# Substitutions in a minibinder against a DUF302 domain-containing protein

The target is a DUF302 domain-containing protein from Mycobacteriales, possibly one domain of a longer chain.

Target sequence: MSEVTVHRVEHTMTRLNISTGIPFDEFRAAFEAAAPLFDPAPYLKIAERGGSWADVKAEVAAYAPYDLMLYAIIEATPVMAVAGHAGQSVEYLLGNHVIAETMYRHNPNALLYAPLRVLVFTDDAGHAVFGIDQPSTVFAGLDHPDVAATGILLDHKVSGLLRGIGVAVVEQLVPDDE

The site combines a mainly helical surface with the target's acidic C-terminal tail. A 64-residue minibinder meets it chiefly through its second and third helices.

Starting binder sequence: MTMRELLDRLDPEEREEFLRRFVRYFAAYLRIAREVDGEDLSDPEALRRAMRSFFRQLYRLYYR

Predicted starting complex, target first:
Amino acid sequence: MSEVTVHRVEHTMTRLNISTGIPFDEFRAAFEAAAPLFDPAPYLKIAERGGSWADVKAEVAAYAPYDLMLYAIIEATPVMAVAGHAGQSVEYLLGNHVIAETMYRHNPNALLYAPLRVLVFTDDAGHAVFGIDQPSTVFAGLDHPDVAATGILLDHKVSGLLRGIGVAVVEQLVPDDE
Amino acid sequence: MTMRELLDRLDPEEREEFLRRFVRYFAAYLRIAREVDGEDLSDPEALRRAMRSFFRQLYRLYYR
């Protein structure tokens, strides 16, 4: 007789809604350029030639200037417009499989939260709001030093990307200057 | 706030727990930053800046 068992874990995370002040279409174009769409072909070639994890890391660094790629783009605007909503909204999966592996090796639940889920939507002025569950708060919930430390590294990566496309410093993603 | 001022907000048991966590987690952070970014913090000033930054981020994460 097979049994279902449930191991319940509760944890707190912080959602950030970052008002970028950048028109939605402009922000979207910049963001999608800064985080290029994941392409599996180079990694398949590395595997075919018997390459190493170091080869994988070099490929990511050459391809993604901020070390983050898009694994999915989910267009919400057309469906929501049919329902009568005027705003624009796009969901993304933003990540880096090299970074994800540093967490996965300790806890496969890391892949529930990596790649990072991102929502970009319009405010009342038509500017982009960047919505994300703050990586450090998400990964702290997996209760492992390496995973929590990687979550903090990901805060820095997201901050770097946003600054690279012209968004002002998000203080929650970097330390105080004290 | 300085690191000392942040620690002073914690009772003795919390302070000891936080410092143990900080040592373990910062060591992990240095390993991961090197593994992911190739970062080598052999420059003492760069290391001190990273340590201060990580201390504050970790404190904010657990003790806001």

Binder helix 2 lies along target P145 to K157, while helix 3 reaches target S136, I152, H156 and P175. Residues numbered above 64 always belong to the target, and lower numbers belong to the binder unless stated otherwise. All structures and binding outcomes here come from computation, not measurement. Each mutant is made from and compared with the running best, initially the starting design.

## Y29W, I32M and R60S

Changing Y to W at position 29, I to M at position 32 and R to S at position 60 is computed to be strongly unfavorable. Originally, Y29 rests on target A149 and L153 and hydrogen-bonds to H156, I32 meets D146 and T150, and R60 meets P175. The mutant cannot be placed reliably, so its contacts are unknown.

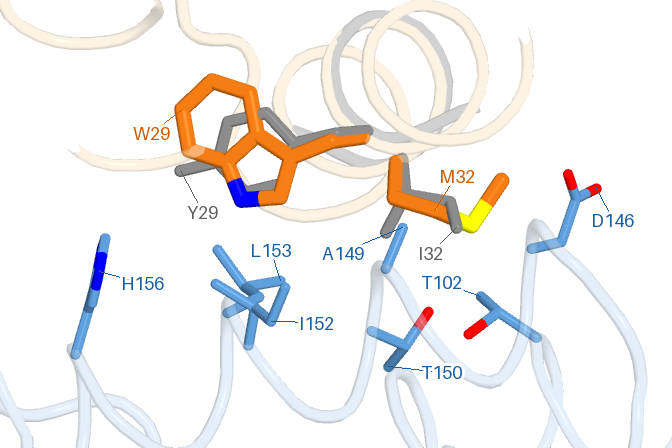
Y to W at position 29 and I to M at position 32 near target D146 and H156, with old side chains gray, new ones orange and target residues blue. Dashes in these pictures mark polar contacts in a single prediction; some don't hold up in repeat predictions, and the text doesn't count them.

## R56Q and L58P

R to Q at position 56 with L to P at position 58 is computed to be highly unfavorable. R56 lies against target P175 and L58 grazes I152, whereas the mutant has no dependable binding geometry. Proline may disrupt helix 3, although its effect is not isolated.

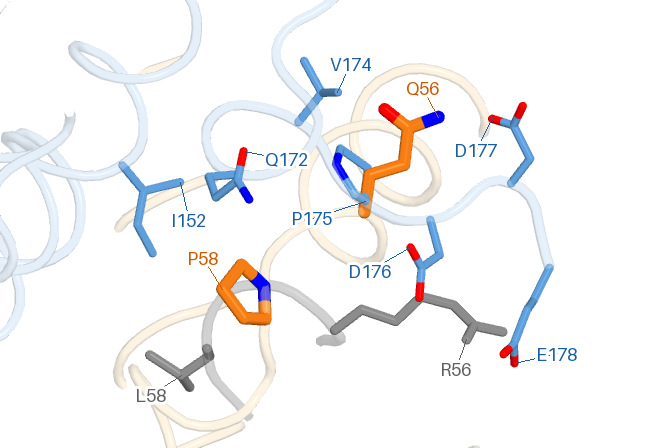
R to Q at position 56 and L to P at position 58, overlaid on the earlier pose near target I152 and P175.

## L30V and R56K

The pairing of L to V at position 30 and R to K at position 56 is computed to be favorable, and both enter the running best. Position 30 has no lasting target contact in either form, and K56 trades packing on P175 for a glancing contact with D176. These contacts do not explain the gain.

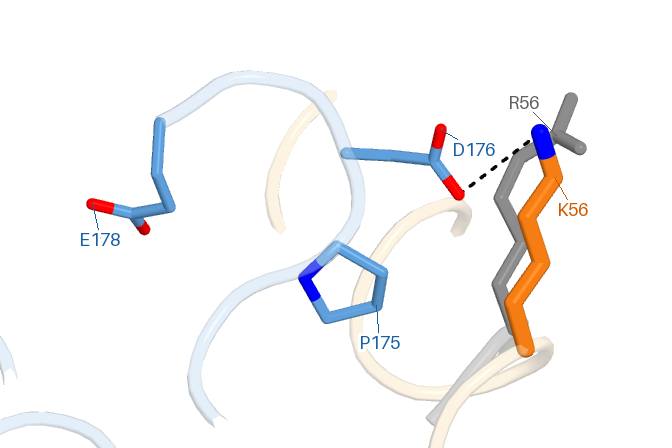
R to K at position 56 near target P175, D176 and E178.

## V36H and Q57Y

Substituting V to H at position 36 and Q to Y at position 57 is computed to be unfavorable. H36 keeps target I99 and L153 and adds a hydrogen bond to T102, while Y57 bonds to D155 and the tail. However, positions 57 and 29 both lose hydrogen bonds to H156, which may outweigh the additions.

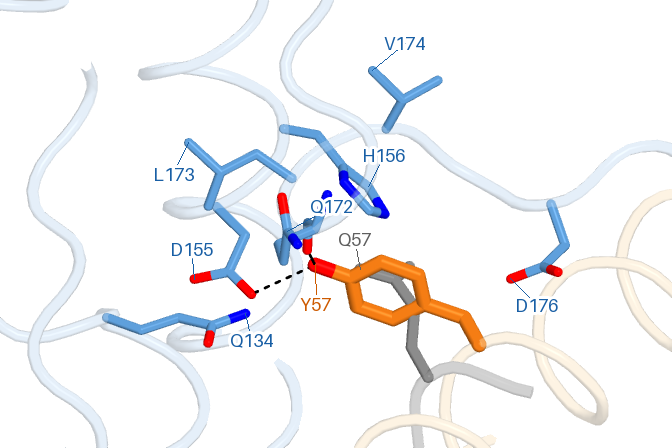
Q to Y at position 57 near target D155, H156 and Q172.

## Y25L and R49H

Together, Y to L at position 25 and R to H at position 49 are computed to be very unfavorable. L25 retains target P145 but loses A148, and nearby A28 and Y29 lose P145 and A149, respectively. Position 49 still only brushes D177, so poorer seating of helix 2 seems the likelier cause.

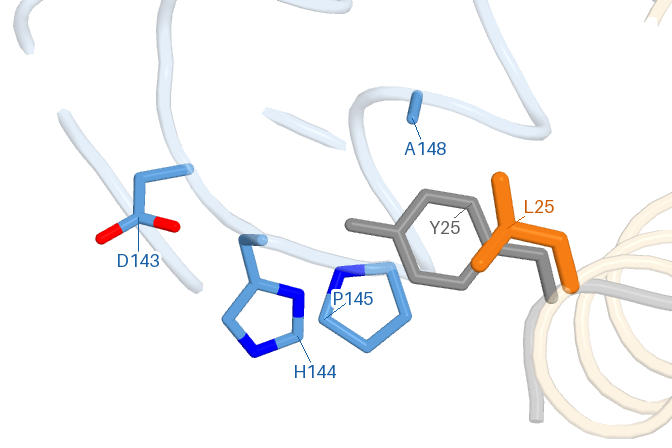
Y to L at position 25 near target P145 and A148.

## Y25W and I32V

The mutant with Y to W at position 25 and I to V at position 32 is computed to be strongly unfavorable. W25 preserves packing on target P145 and A148, V32 shifts from D146 to T150, and E35 loses its backbone hydrogen bond to target K57. Such modest changes do not readily explain so large a penalty.

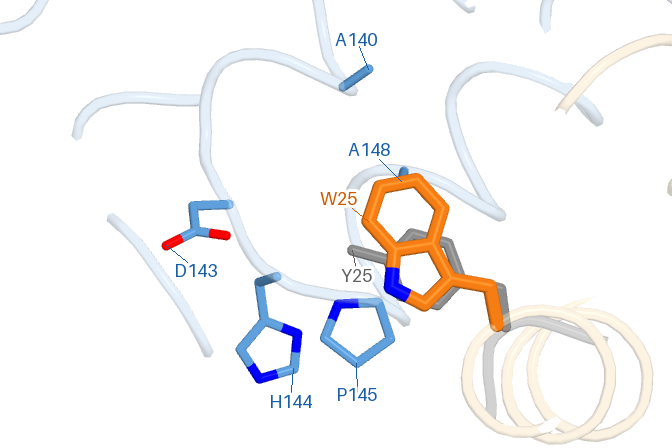
Y to W at position 25 near target H144, P145 and A148.

## S53H and Q57V

S to H at position 53 plus Q to V at position 57 is computed to be highly unfavorable. V57 retains only target I152, giving up P175 and hydrogen bonds to H156 and the L173 backbone. H53 reaches H156, V174 and P175, but either fails to compensate or is itself costly.

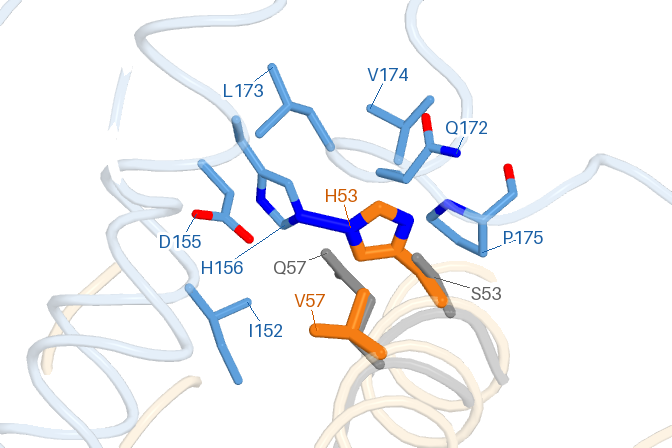
S to H at position 53 and Q to V at position 57 near target I152, H156 and P175.

## I32N, V36I and R52K

Combining I to N at position 32, V to I at position 36 and R to K at position 52 is computed to be unfavorable. N32 replaces packing with hydrogen bonds to target T150 and the D146 backbone, I36 exchanges L153 for T102, and K52 loses a faint D177 contact. The new polar bonds may not repay the lost packing.

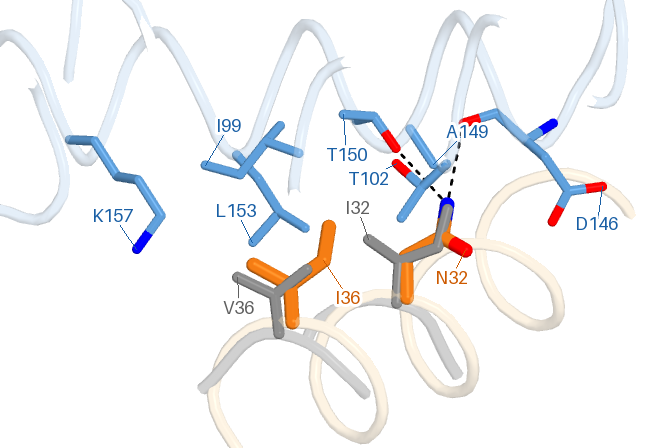
I to N at position 32 and V to I at position 36 near target I99, T102 and T150.

## I32V and R49E

I to V at position 32 with R to E at position 49 is computed to be roughly neutral and is not retained. V32 touches target T150 as well as D146, E49 leaves D177, and Y29 loses its bond to H156. Valine's apparent tolerance here suggests that W25 drove the earlier penalty when paired with it.

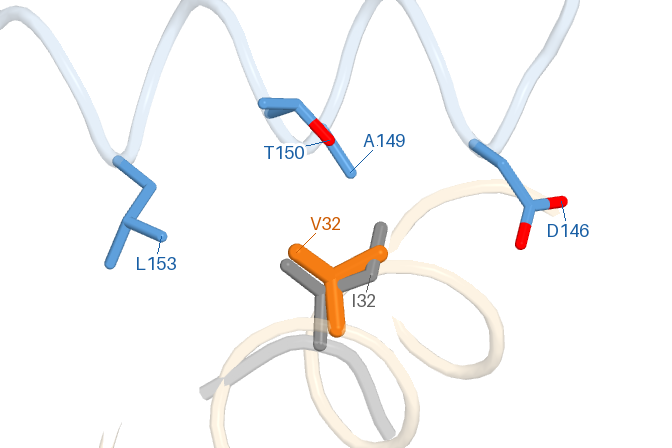
I to V at position 32 near target D146 and T150.

## Y25T, L61E and R64Y

Changing Y to T at position 25, L to E at position 61 and R to Y at position 64 is computed to be unfavorable. T25 swaps target P145 for A149, and position 64 remains off the interface. E61 largely loses leucine's packing on S136, T137 and A140, an uncharged patch that may suit a carboxylate poorly.

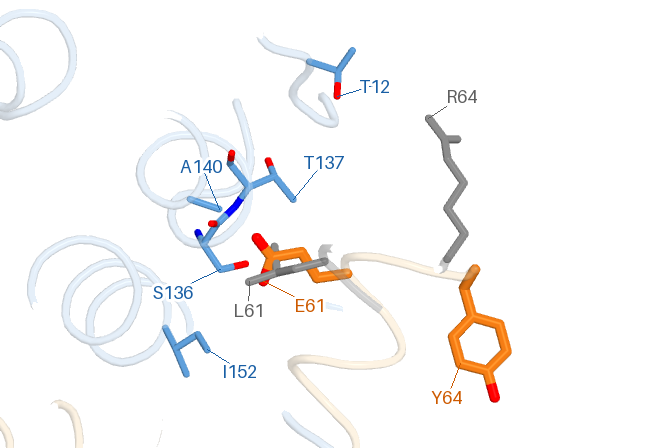
L to E at position 61 and R to Y at position 64, with target S136, T137 and A140.

## E35W and Y62M

Jointly, E to W at position 35 and Y to M at position 62 are computed to be very unfavorable. W35 gains packing on target W53 but forfeits the salt bridge to R105, and M62 loses a marginal A140 contact. The bridge may matter more than relieving repulsion from nearby E101.

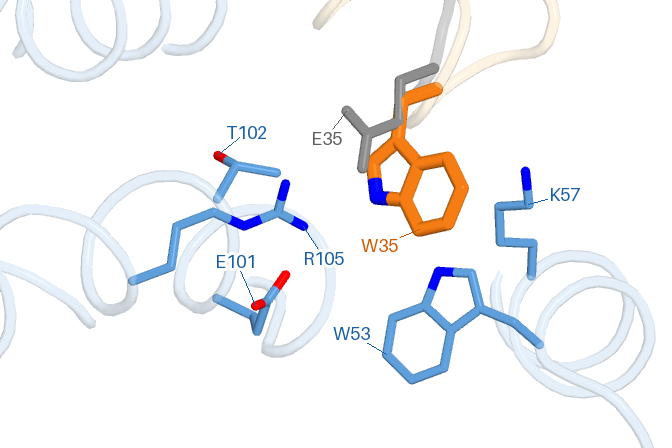
E to W at position 35 near target W53, E101 and R105.

## A28Q and Y29Q

A to Q at position 28 alongside Y to Q at position 29 is computed to be strongly unfavorable. A28 ordinarily sits against target P145 and D146, and Y29 covers A149, L153 and H156. No reliable complex emerges, perhaps because flexible polar side chains cannot reproduce that close fit.

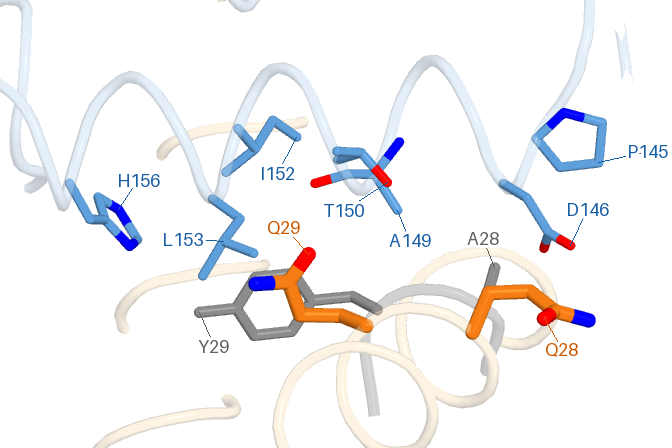
A to Q at position 28 and Y to Q at position 29 near target P145, A149 and L153.

## D37F, R49H and Y62M

The combination of D to F at position 37, R to H at position 49 and Y to M at position 62 is computed to be highly unfavorable. F37 loses the salt bridge to target K157 and takes over I99 and L153 from V36. H49 bonds to D177, and M62 leaves A140. The lost charge pair and displaced valine are plausible causes.

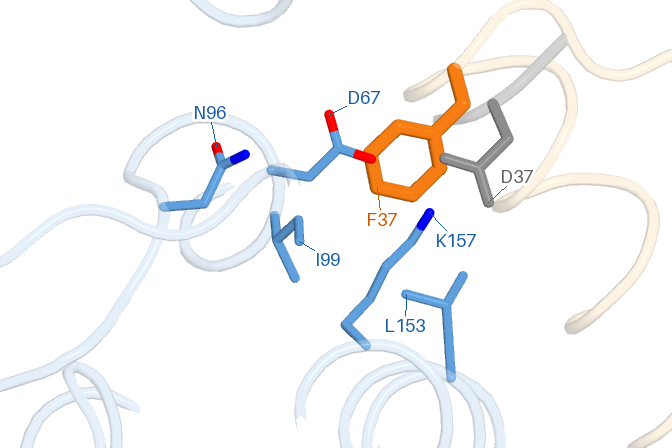
D to F at position 37 near target I99, L153 and K157.

## A28I, I32H and F54S

Introducing A to I at position 28, I to H at position 32 and F to S at position 54 is computed to be very unfavorable. The original residues cover target P145, D146 and I152, while the mutant's placement is uncertain. Crowding at position 28 or lost hydrophobic bulk at 54 could contribute.

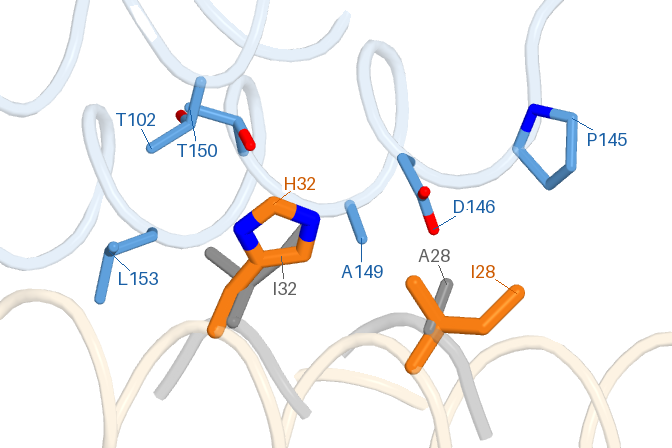
A to I at position 28 and I to H at position 32 near target P145, D146 and T150.

## Q57W and Y62F

Q to W at position 57 with Y to F at position 62 is computed to be strongly unfavorable. W57 keeps target I152 and reaches S136, but abandons H156, L173 and P175. F62 loses only a light touch on A140, suggesting that the bulky indole is the greater problem.

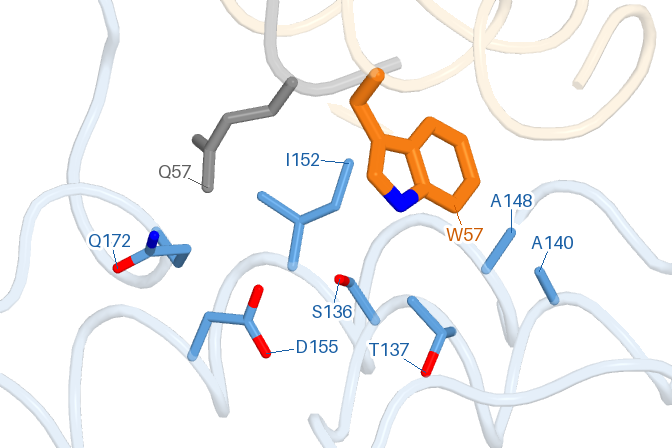
Q to W at position 57 near target S136 and I152.

## R20A, Q57S and L61V

Together, R to A at position 20, Q to S at position 57 and L to V at position 61 are computed to be favorable, and all join the running best. Position 20 stays off the interface, and V61 keeps only target S136. S57 retains I152 and P175 without glutamine's hydrogen bonds, so those appear dispensable here. R49 and R52 now lie against D177, and S53 bonds to the P175 backbone. Closer engagement of the tail may explain the gain, though no single substitution can be credited.

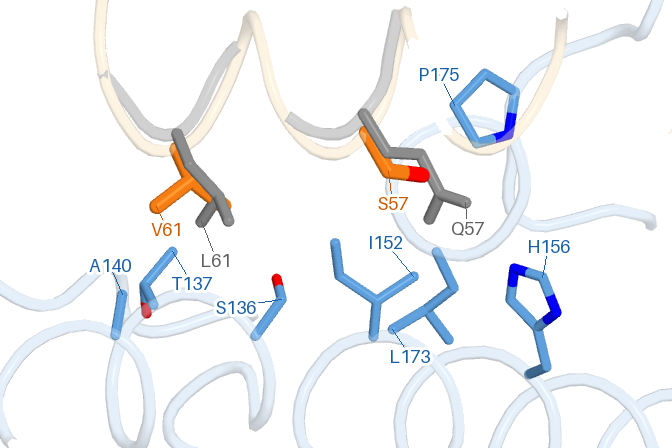
Q to S at position 57 and L to V at position 61 near target S136, I152 and P175.

## I32T, R52N and R60E

The mutant carrying I to T at position 32, R to N at position 52 and R to E at position 60 is computed to be unfavorable. T32 moves from target D146 to T150, and N52 keeps D177 while adding E178. E60 loses arginine's salt bridge to E171 and its P175 packing, and may be repelled by the acidic tail.

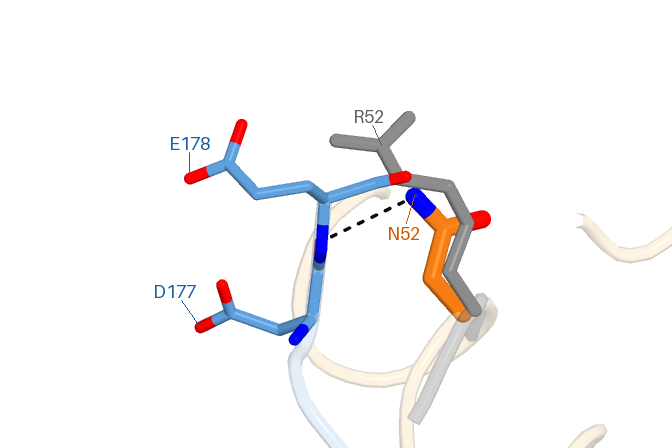
R to N at position 52 near target D177 and E178.

## R24E and A33L

Changing R to E at position 24 and A to L at position 33 is computed to be favorable, and both are kept. E24 settles against target P145, which arginine only grazes, and L33 gains a faint contact with L153. Slightly fuller packing along helix 2 may help, but the two effects cannot be separated.

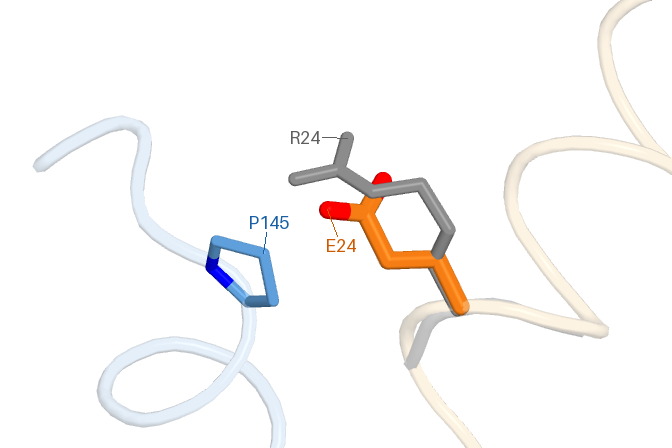
R to E at position 24 beside target P145.

## The final design and what the predictions favor

The overall best design carries A20, E24, V30, L33, K56, S57 and V61. It is computed to be far more favorable than the start, with a confidently modelled interface.

Final binder sequence: MTMRELLDRLDPEEREEFLARFVEYFAAYVRILREVDGEDLSDPEALRRAMRSFFKSLYRVYYR

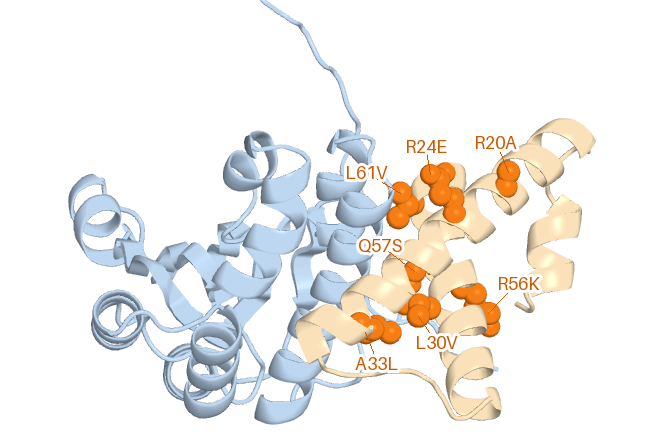
The final complex, with the target pale blue, the binder pale orange and side chains that differ from the start as orange spheres.

On helix 2, the predictions favor close packing: tyrosine at 25 and a small residue at 28 around target P145, tyrosine at 29 over A149 and L153, and valine at 36 against I99 and L153. Position 32 appears to accept isoleucine or valine. Salt bridges border this surface, pairing binder R31, E35 and D37 with target D146, R105 and K157, respectively, although R31 is never varied.

On helix 3, they favor hydrophobic F54 and L58 against target I152, a small serine at 57 and a nonpolar residue at 61 beside S136. Basic residues at 49, 52, 56 and 60 line the acidic tail, though the charge at 49 seems dispensable in an earlier design.

The predictions disfavor mutants that replace either interface tyrosine, enlarge A28, put aromatics at 35, 37 or 57, place glutamate at 60 or 61, or introduce proline at 58. Because every mutant combines substitutions, these preferences for individual positions remain inferences.